# Editing a minibinder against a TPRKB-like protein

The target is the EKC/KEOPS complex subunit TPRKB-like from Comatulida, or possibly one domain of it. Its site is largely helical and bordered by a strand and loops, with hydrophobic patches among polar and charged side chains.

Target sequence: MEFVKHFKVQTFADFMVSLALFGNVENAEEVKKHIGSGNIDAAILSPDLVADPFQVLVATNKAIYNQKNGKLKTRSVNSEILYNISPSKNIGESFKLFSFQNDAKYLLVVLLDDKENEKLGILKTRIVGDLISLENLANISDTDRIKKIYKIQEEELQCSSLVDSIVSRIATKEVT

Starting 77-residue minibinder: REFTEEQKEFIEEAEEALRKKRKKNKKKKKKVDSVDDSKFLAFLESLDEDDLQIFLEFLKLAINFGRFGSFSILLRF

Folding the sequences together gives this model.
């Protein structure tokens, strides 16, 4: 699949993280009901506050580590990704920031260990929309909101990229 | 994959901090005289073992993706 990106996590041999972006989504409310019913084994985010795939990968790596070591703060590794990507230590606030609305037109999907595209195949039957390039994140994301929620000052961005500022906050959330 | 000398230094400091936490060393060695290095060491000491391991994996992940630019600055030093 040309638009789906696959990443290996060095914490586990052969463990894979797959990222897929859907656009022109017509049935977000139905997708949300499937998540609530446990019928989807994926993390699905609004891309509005996601600047780059690496932002998601850092949050996902933390979730995988916490699952392996019995330290999840949320119900599942998939929900843990939404918590970890958020700058907030409040789980409810984190879900409000990074979950998608019933009328969402874009869905960012994280699939864990989907080596034979089984989970992706199921999602493609559940989501009415188009699989699009992850490069579209640059045009979809709301940079001003991102700076506000992560509390990133413009002075910092003179010395770093936005993505680096985001991921450093994700990586250090528990001690700041 | 080849690390720069700066990247190697950060990784080595994080690995040393992790080894000390696993041995439950109660007394901290004297810090070097660099202000930035002192803040980074203090940050590493503030992490418990699991958080430090997660941070070490983050450093390695960032380097592998070419995203390790001014990371020491981004730790809010």
């Amino acid at each position: 699949m040309e638009f789906v990106k696959h990443f290996k996590v060095q914490t586990f041999a052969d463990f894979m993280v797959s990222l897929a972006l859907f656009g022109n989504v017509e049935n977000a409310e139905e997708v949300k009901k499937h998540i609530g019913s446990g019928n989807i084994d994926a993390a699905i985010l609004s891309p509005d506050l996601v600047a780059d795939p690496f932002q998601v990968l850092v949050a996902t790596n933390k979730a995988i580590y916490n699952q392996k070591n019995g330290k999840l703060k949320t119900r599942s590794v998939n929900s843990e990704i939404l918590y970890n990507i958020s700058p907030s230590k409040n789980i409810g606030e984190s879900f409000k920031l990074f979950s998608f609305q019933n009328d969402a037109k874009y869905l960012l999907v994280v699939l864990l260990d989907d080596k034979e595209n089984e989970k992706l195949g199921i999602l493609k039957t559940r989501i009415v929309g188009d699989l699009i390039s992850l490069e579209n994140l640059a045009n979809i994301s709301d940079t001003d909101r991102i700076k506000k929620i992560y509390k990133i000052q413009e002075e910092e961005l003179q010395c770093s990229s936005l993505v680096d500022s985001i991921v450093s906050r994700i990586a250090t959330k528990e001690v700041t | 994959r080849e690390f720069t000398e700066e990247q190697k230094e950060f990784i080595e400091e994080a690995e040393e901090a992790l080894r000390k936490k696993r041995k439950k060393n109660k007394k901290k060695k004297k810090k070097v005289d660099s202000v930035d290095d002192s803040k980074f060491l203090a940050f590493l000491e503030s992490l418990d073992e699991d958080d430090l391991q997660i941070f070490l994996e983050f450093l390695k992940l960032a380097i592998n993706f070419g995203r390790f630019g001014s990371f020491s600055i981004l730790l809010r030093f």

All structures and effects described here are model predictions, untested by experiment. Each variant edits the current lead, meaning the best binder so far, and is compared with it.

## 1. p.Ser46Met and p.Phe55Gln

Problem: Choose one label for this pair's predicted effect: beneficial, detrimental, or neutral.

Solution: Neutral, so the starting design remains the current lead. Binder position 46 has no stable target contact either way. Binder Phe55 rests against target Thr172, whereas Gln55 hydrogen-bonds to the backbone of target Ala171, perhaps an even trade.

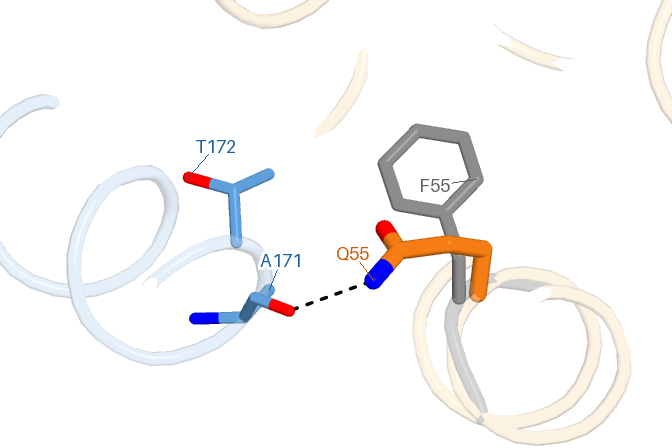
Binder edit p.Phe55Gln, with the old side chain gray, the new one orange, and target Ala171 and Thr172 blue. Throughout, dashed lines are the polar contacts of just the one model drawn; only those that persist from model to model count as bonds in the text.

## 2. p.Gln53Glu and p.Glu57Thr

Problem: Do these edits do anything to predicted binding at all?

Solution: Yes, they strengthen it greatly, and this variant becomes the current lead. Binder position 53 keeps its contact with target Tyr65. Binder Glu57 only grazes target Thr11 and Asn61, but Thr57 packs against target Phe12 and hydrogen-bonds to Asn61. Threonine's methyl and hydroxyl plausibly suit this mixed surface, though neither edit is tested alone.

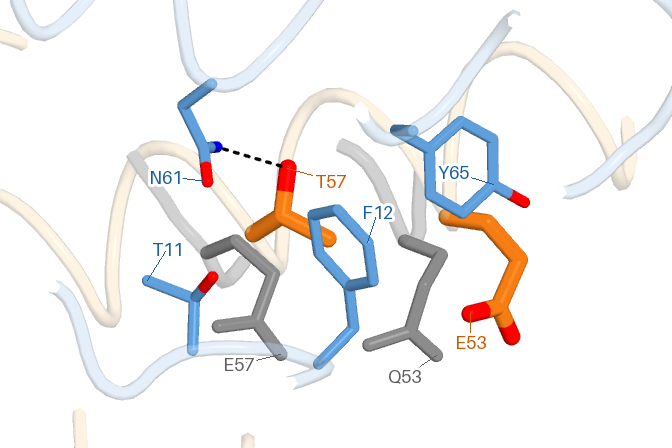
Edits p.Glu57Thr and p.Gln53Glu with target Thr11, Phe12, Asn61 and Tyr65.

## 3. p.Asp51Ala and p.Ile73Ala

Problem: Indicate whether this variant raises, lowers, or preserves modelled binding.

Solution: It lowers it, and neither edit is kept. Binder Asp51 lies against target Val175, which Ala51 hardly reaches. Binder position 73 exchanges a faint contact with target Ser168 for one with Ser160. Shortening either side chain could loosen the fit.

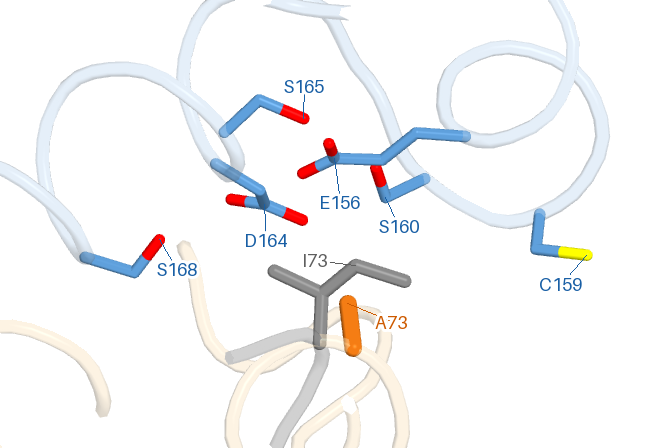
Edit p.Ile73Ala with target Ser160, Asp164 and Ser168.

## 4. p.Lys60Trp and p.Leu74Tyr

Problem: Is this pair predicted to be beneficial, detrimental, or neutral?

Solution: Detrimental, so the current lead stays. Binder Lys60 hydrogen-bonds to the backbone of target Thr11, while Trp60 instead leans on target Val9 and Gln10. Binder Tyr74 reaches target Ser168, where leucine has no lasting contact. The added packing may fail to repay the lost bond and binder Thr57's separation from target Phe12.

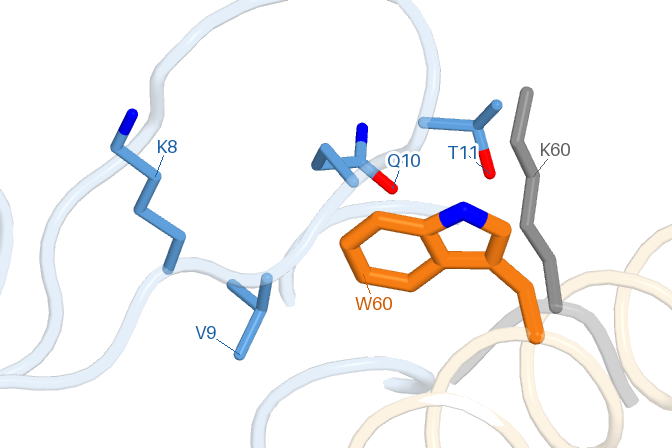
Edit p.Lys60Trp with target Val9, Gln10 and Thr11.

## 5. p.Ala62Ser and p.Ser70Ala

Problem: Does computed binding respond to these edits at all?

Solution: Yes, it strengthens, and both edits carry forward. Binder position 62 only brushes target Phe54 before and after. At binder position 70, a hydrogen bond to target Asp164 gives way to packing against that residue. These contacts do not readily explain the gain.

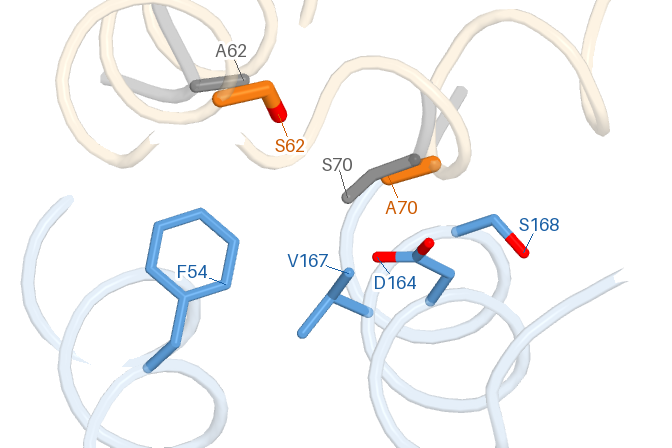
Edits p.Ser70Ala and p.Ala62Ser with target Phe54 and Asp164.

## 6. p.Asn64Gln and p.Ile73Ala

Problem: Indicate whether these edits raise, lower, or preserve predicted affinity.

Solution: They lower it and are dropped. Binder Asn64 scarcely meets target Gln10, while the longer Gln64 hydrogen-bonds to the target backbone at Lys8 and Gln10. Binder Ile73 now packs against target Ser160 and Asp164, but Ala73 merely skims target Ser168. That loss may outweigh the new bonds.

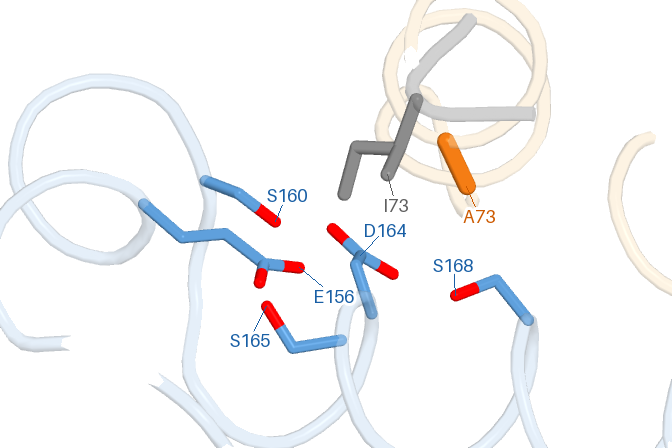
Edit p.Ile73Ala with target Ser160, Asp164 and Ser168.

## 7. p.Ile73Ala and p.Phe77Leu

Problem: Label the expected effect of this pair: beneficial, detrimental, or neutral.

Solution: Strongly detrimental, leaving the current lead in place. Binder Ala73 retains packing with target Asp164 but not Ser160. Binder Leu77 settles against target Ser168 and Arg169, whereas Phe77 has no stable partner. Binder Phe55 also loses target Thr172, so the cost may extend beyond the edited positions.

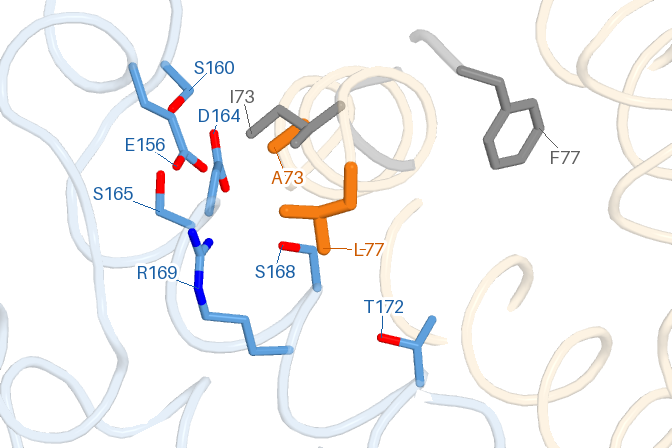
Edits p.Ile73Ala and p.Phe77Leu with target Ser160, Asp164, Ser168 and Arg169.

## 8. p.Leu18Val and p.Phe77Leu

Problem: Does this pair do anything to modelled binding?

Solution: Yes, it strengthens it, and both edits join the current lead. Neither position holds a target contact before or after, so the effect is probably indirect. Elsewhere, binder Asn25 gains a hydrogen bond to the backbone of target Cys159, and binder Lys31 and Arg67 gain packing with target Gln158 and Asp164, respectively. Leu77 is tolerated here, which casts suspicion on Ala73 in variant 7.

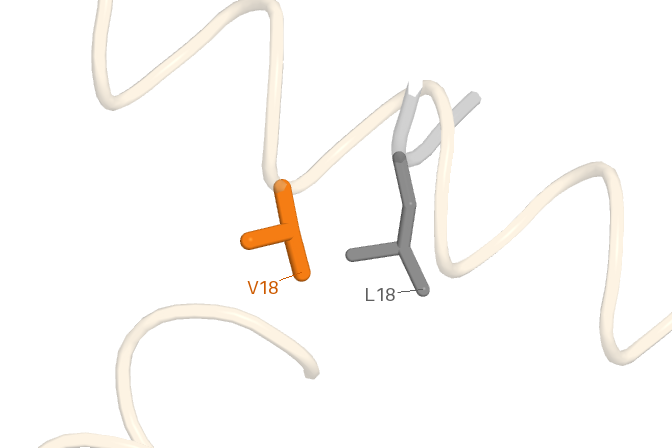
Edit p.Leu18Val, with no target residue near enough to draw.

## 9. p.Asn64Gln and p.Leu74Val

Problem: Is binding predicted to rise, fall, or hold with these edits?

Solution: It falls sharply, and neither is kept. Binder Gln64 again bonds to the target backbone at Lys8 and Gln10, and Val74, unlike leucine, packs against target Thr172. The binder contacts just gained at Asn25, Lys31 and Arg67 disappear, which may cost more than the local gains supply.

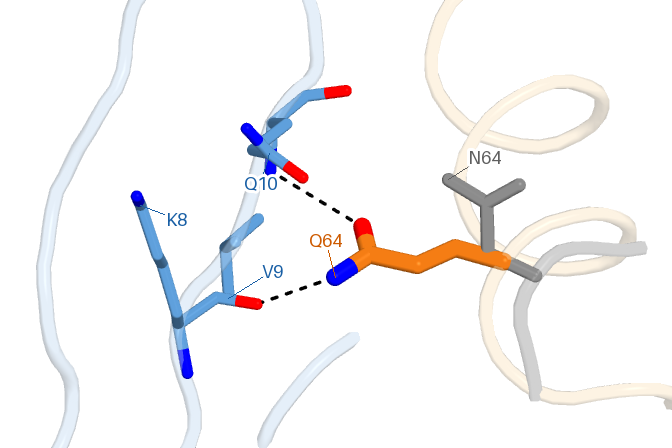
Edit p.Asn64Gln with target Lys8, Val9 and Gln10.

## 10. p.Gly69Asp and p.Ile73Ala

Problem: Choose a label for the computed effect: beneficial, detrimental, or neutral.

Solution: Strongly detrimental, so the current lead stands. Binder Gly69 lightly touches target Asp164 and Ser168, and Asp69 brings a negative charge beside that aspartate. Binder Ile73, now resting on target Ser168 and Thr172, gives way to an alanine with only glancing contacts. The binder also shifts on the target. Repulsion and lost packing may both contribute.

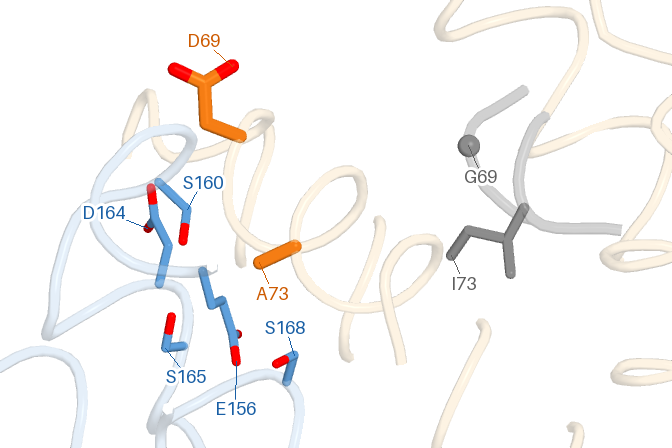
Edits p.Ile73Ala and p.Gly69Asp near target Asp164 and Ser168, with the old binder laid onto the new pose.

## 11. p.Ile54Gln and p.Leu74Val

Problem: Do these edits make any difference to predicted binding?

Solution: Yes, they weaken it greatly and are discarded. Binder Gln54 keeps isoleucine's contacts with target Lys62 and Tyr65 and adds a hydrogen bond to target Asn66, while binder Val74 gains target Ser168 and Thr172. However, the binder moves, and its Asp50 loses a hydrogen bond to target Tyr65. A nonpolar residue may fit position 54 better, but Val74 also features in variant 9's large loss.

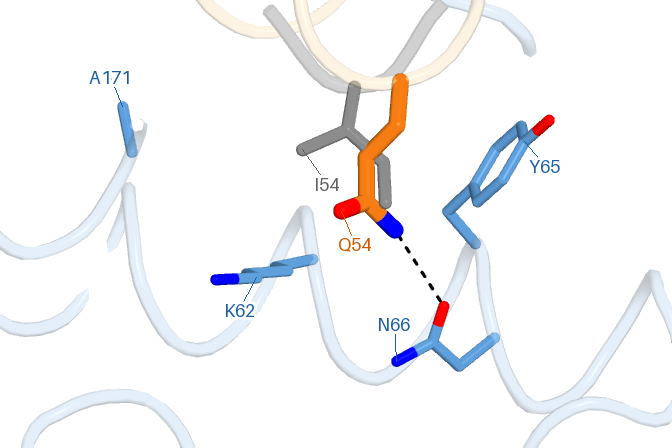
Edit p.Ile54Gln with target Lys62, Tyr65 and Asn66.

## 12. p.Asn64Gln and p.Gly69Asp

Problem: Indicate whether this pair raises, lowers, or preserves expected affinity.

Solution: It lowers it steeply, and the current lead is unchanged. Binder Gln64 forms its backbone bonds to target Lys8 and Gln10, while Asp69 presses against target Asp164, which glycine only grazes. Charge repulsion would fit variant 10 too, although Gln64 may share the blame.

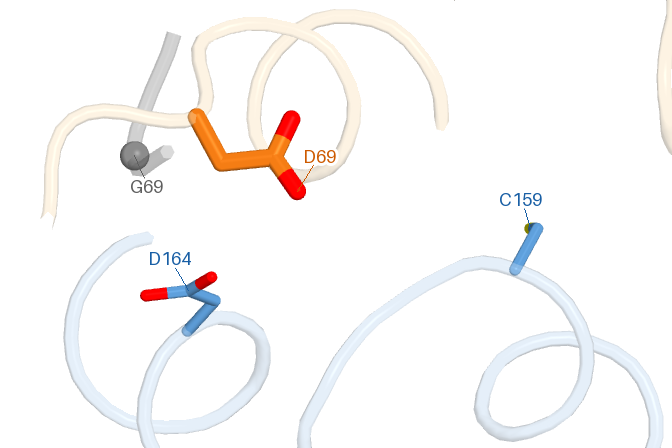
Edit p.Gly69Asp with target Cys159 and Asp164.

## 13. p.Glu53Ala and p.Phe65Leu

Problem: Which label fits the prediction for this pair: beneficial, detrimental, or neutral?

Solution: Strongly detrimental, and neither edit carries forward. Binder position 53 still contacts target Tyr65. Binder Phe65 spans target Phe7, Phe54 and Leu57, but Leu65 retains only Phe54. The aromatic ring probably covers this hydrophobic patch better, though removing the glutamate may also matter.

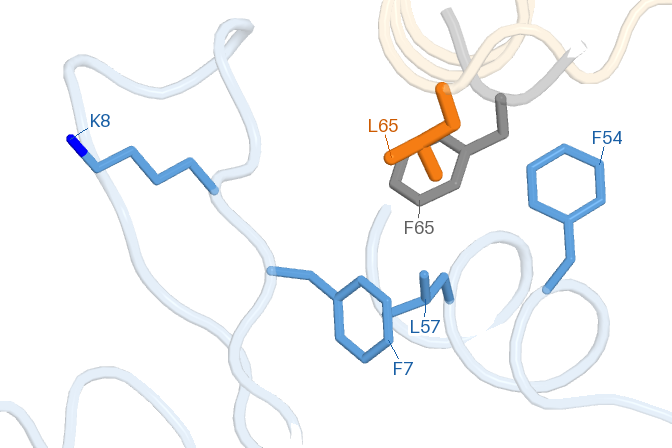
Edit p.Phe65Leu with target Phe7, Phe54 and Leu57.

## 14. p.Glu49His and p.Thr57Ser

Problem: Does this variant change modelled binding at all?

Solution: Yes, it weakens it, so the current lead stays. Binder position 49 remains at the fringe of target Tyr65. Binder Ser57 preserves threonine's packing with target Thr11 and Phe12 and its bond to Asn61. The local contacts leave the loss unexplained, although binder Asn25 and Lys31 lose their partners and Asp50 stops packing against target Lys71.

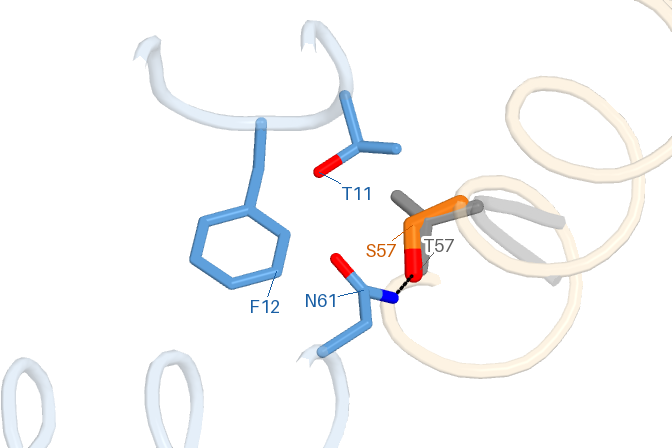
Edit p.Thr57Ser with target Thr11, Phe12 and Asn61.

## 15. p.Lys31His and p.Leu61Met

Problem: Indicate whether these edits raise, lower, or preserve computed binding.

Solution: They lower it and are not kept. Binder His31 loses lysine's contact with target Gln158. Binder Met61 keeps target Thr11, Phe54 and Leu57 but trades Val58 for Val9 and Asn61. Branched leucine may fit better than flexible methionine, or the loss at position 31 may be responsible.

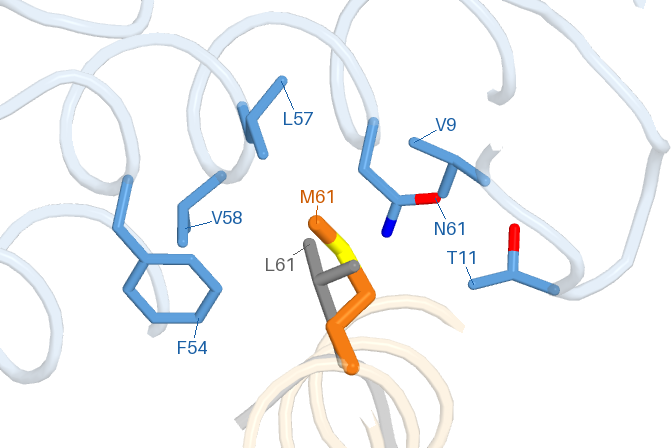
Edit p.Leu61Met with target Val9, Phe54, Leu57, Val58 and Asn61.

## What the target wants

The best design is variant 8, predicted to bind far better than the start. It carries p.Leu18Val, p.Gln53Glu, p.Glu57Thr, p.Ala62Ser, p.Ser70Ala and p.Phe77Leu.

Final sequence: REFTEEQKEFIEEAEEAVRKKRKKNKKKKKKVDSVDDSKFLAFLESLDEDDLEIFLTFLKLSINFGRFGAFSILLRL

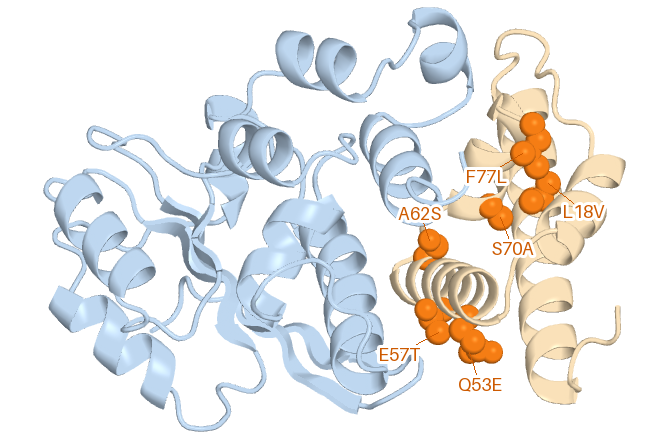
The final complex, with the target pale blue, the binder pale orange, and side chains that differ from the start as orange spheres.

The predictions favor a hydrophobic face on the binder's third helix: Ile54 against target Lys62 and Tyr65, Phe58 against target Val58, Val167 and Ala171, and Leu61 and aromatic Phe65 over target Phe54 and Leu57. Polar binder residues surround it. Thr57 bonds to target Asn61, Glu53 lies on target Tyr65, and Asp50 and Arg67 form salt bridges with target Lys71 and Asp52, respectively. Binder Asp50, Phe58 and Arg67 are never edited, so their value is inferred from contacts alone.

Near target Asp164 and Ser168, the predictions favor glycine at binder position 69 and a bulky nonpolar side chain at 73. With the caution that all edits come in pairs, they disfavor an acid at binder position 69, smaller side chains at 65 or 73, valine at 74, and glutamine at 54 or 64, even though it adds hydrogen bonds.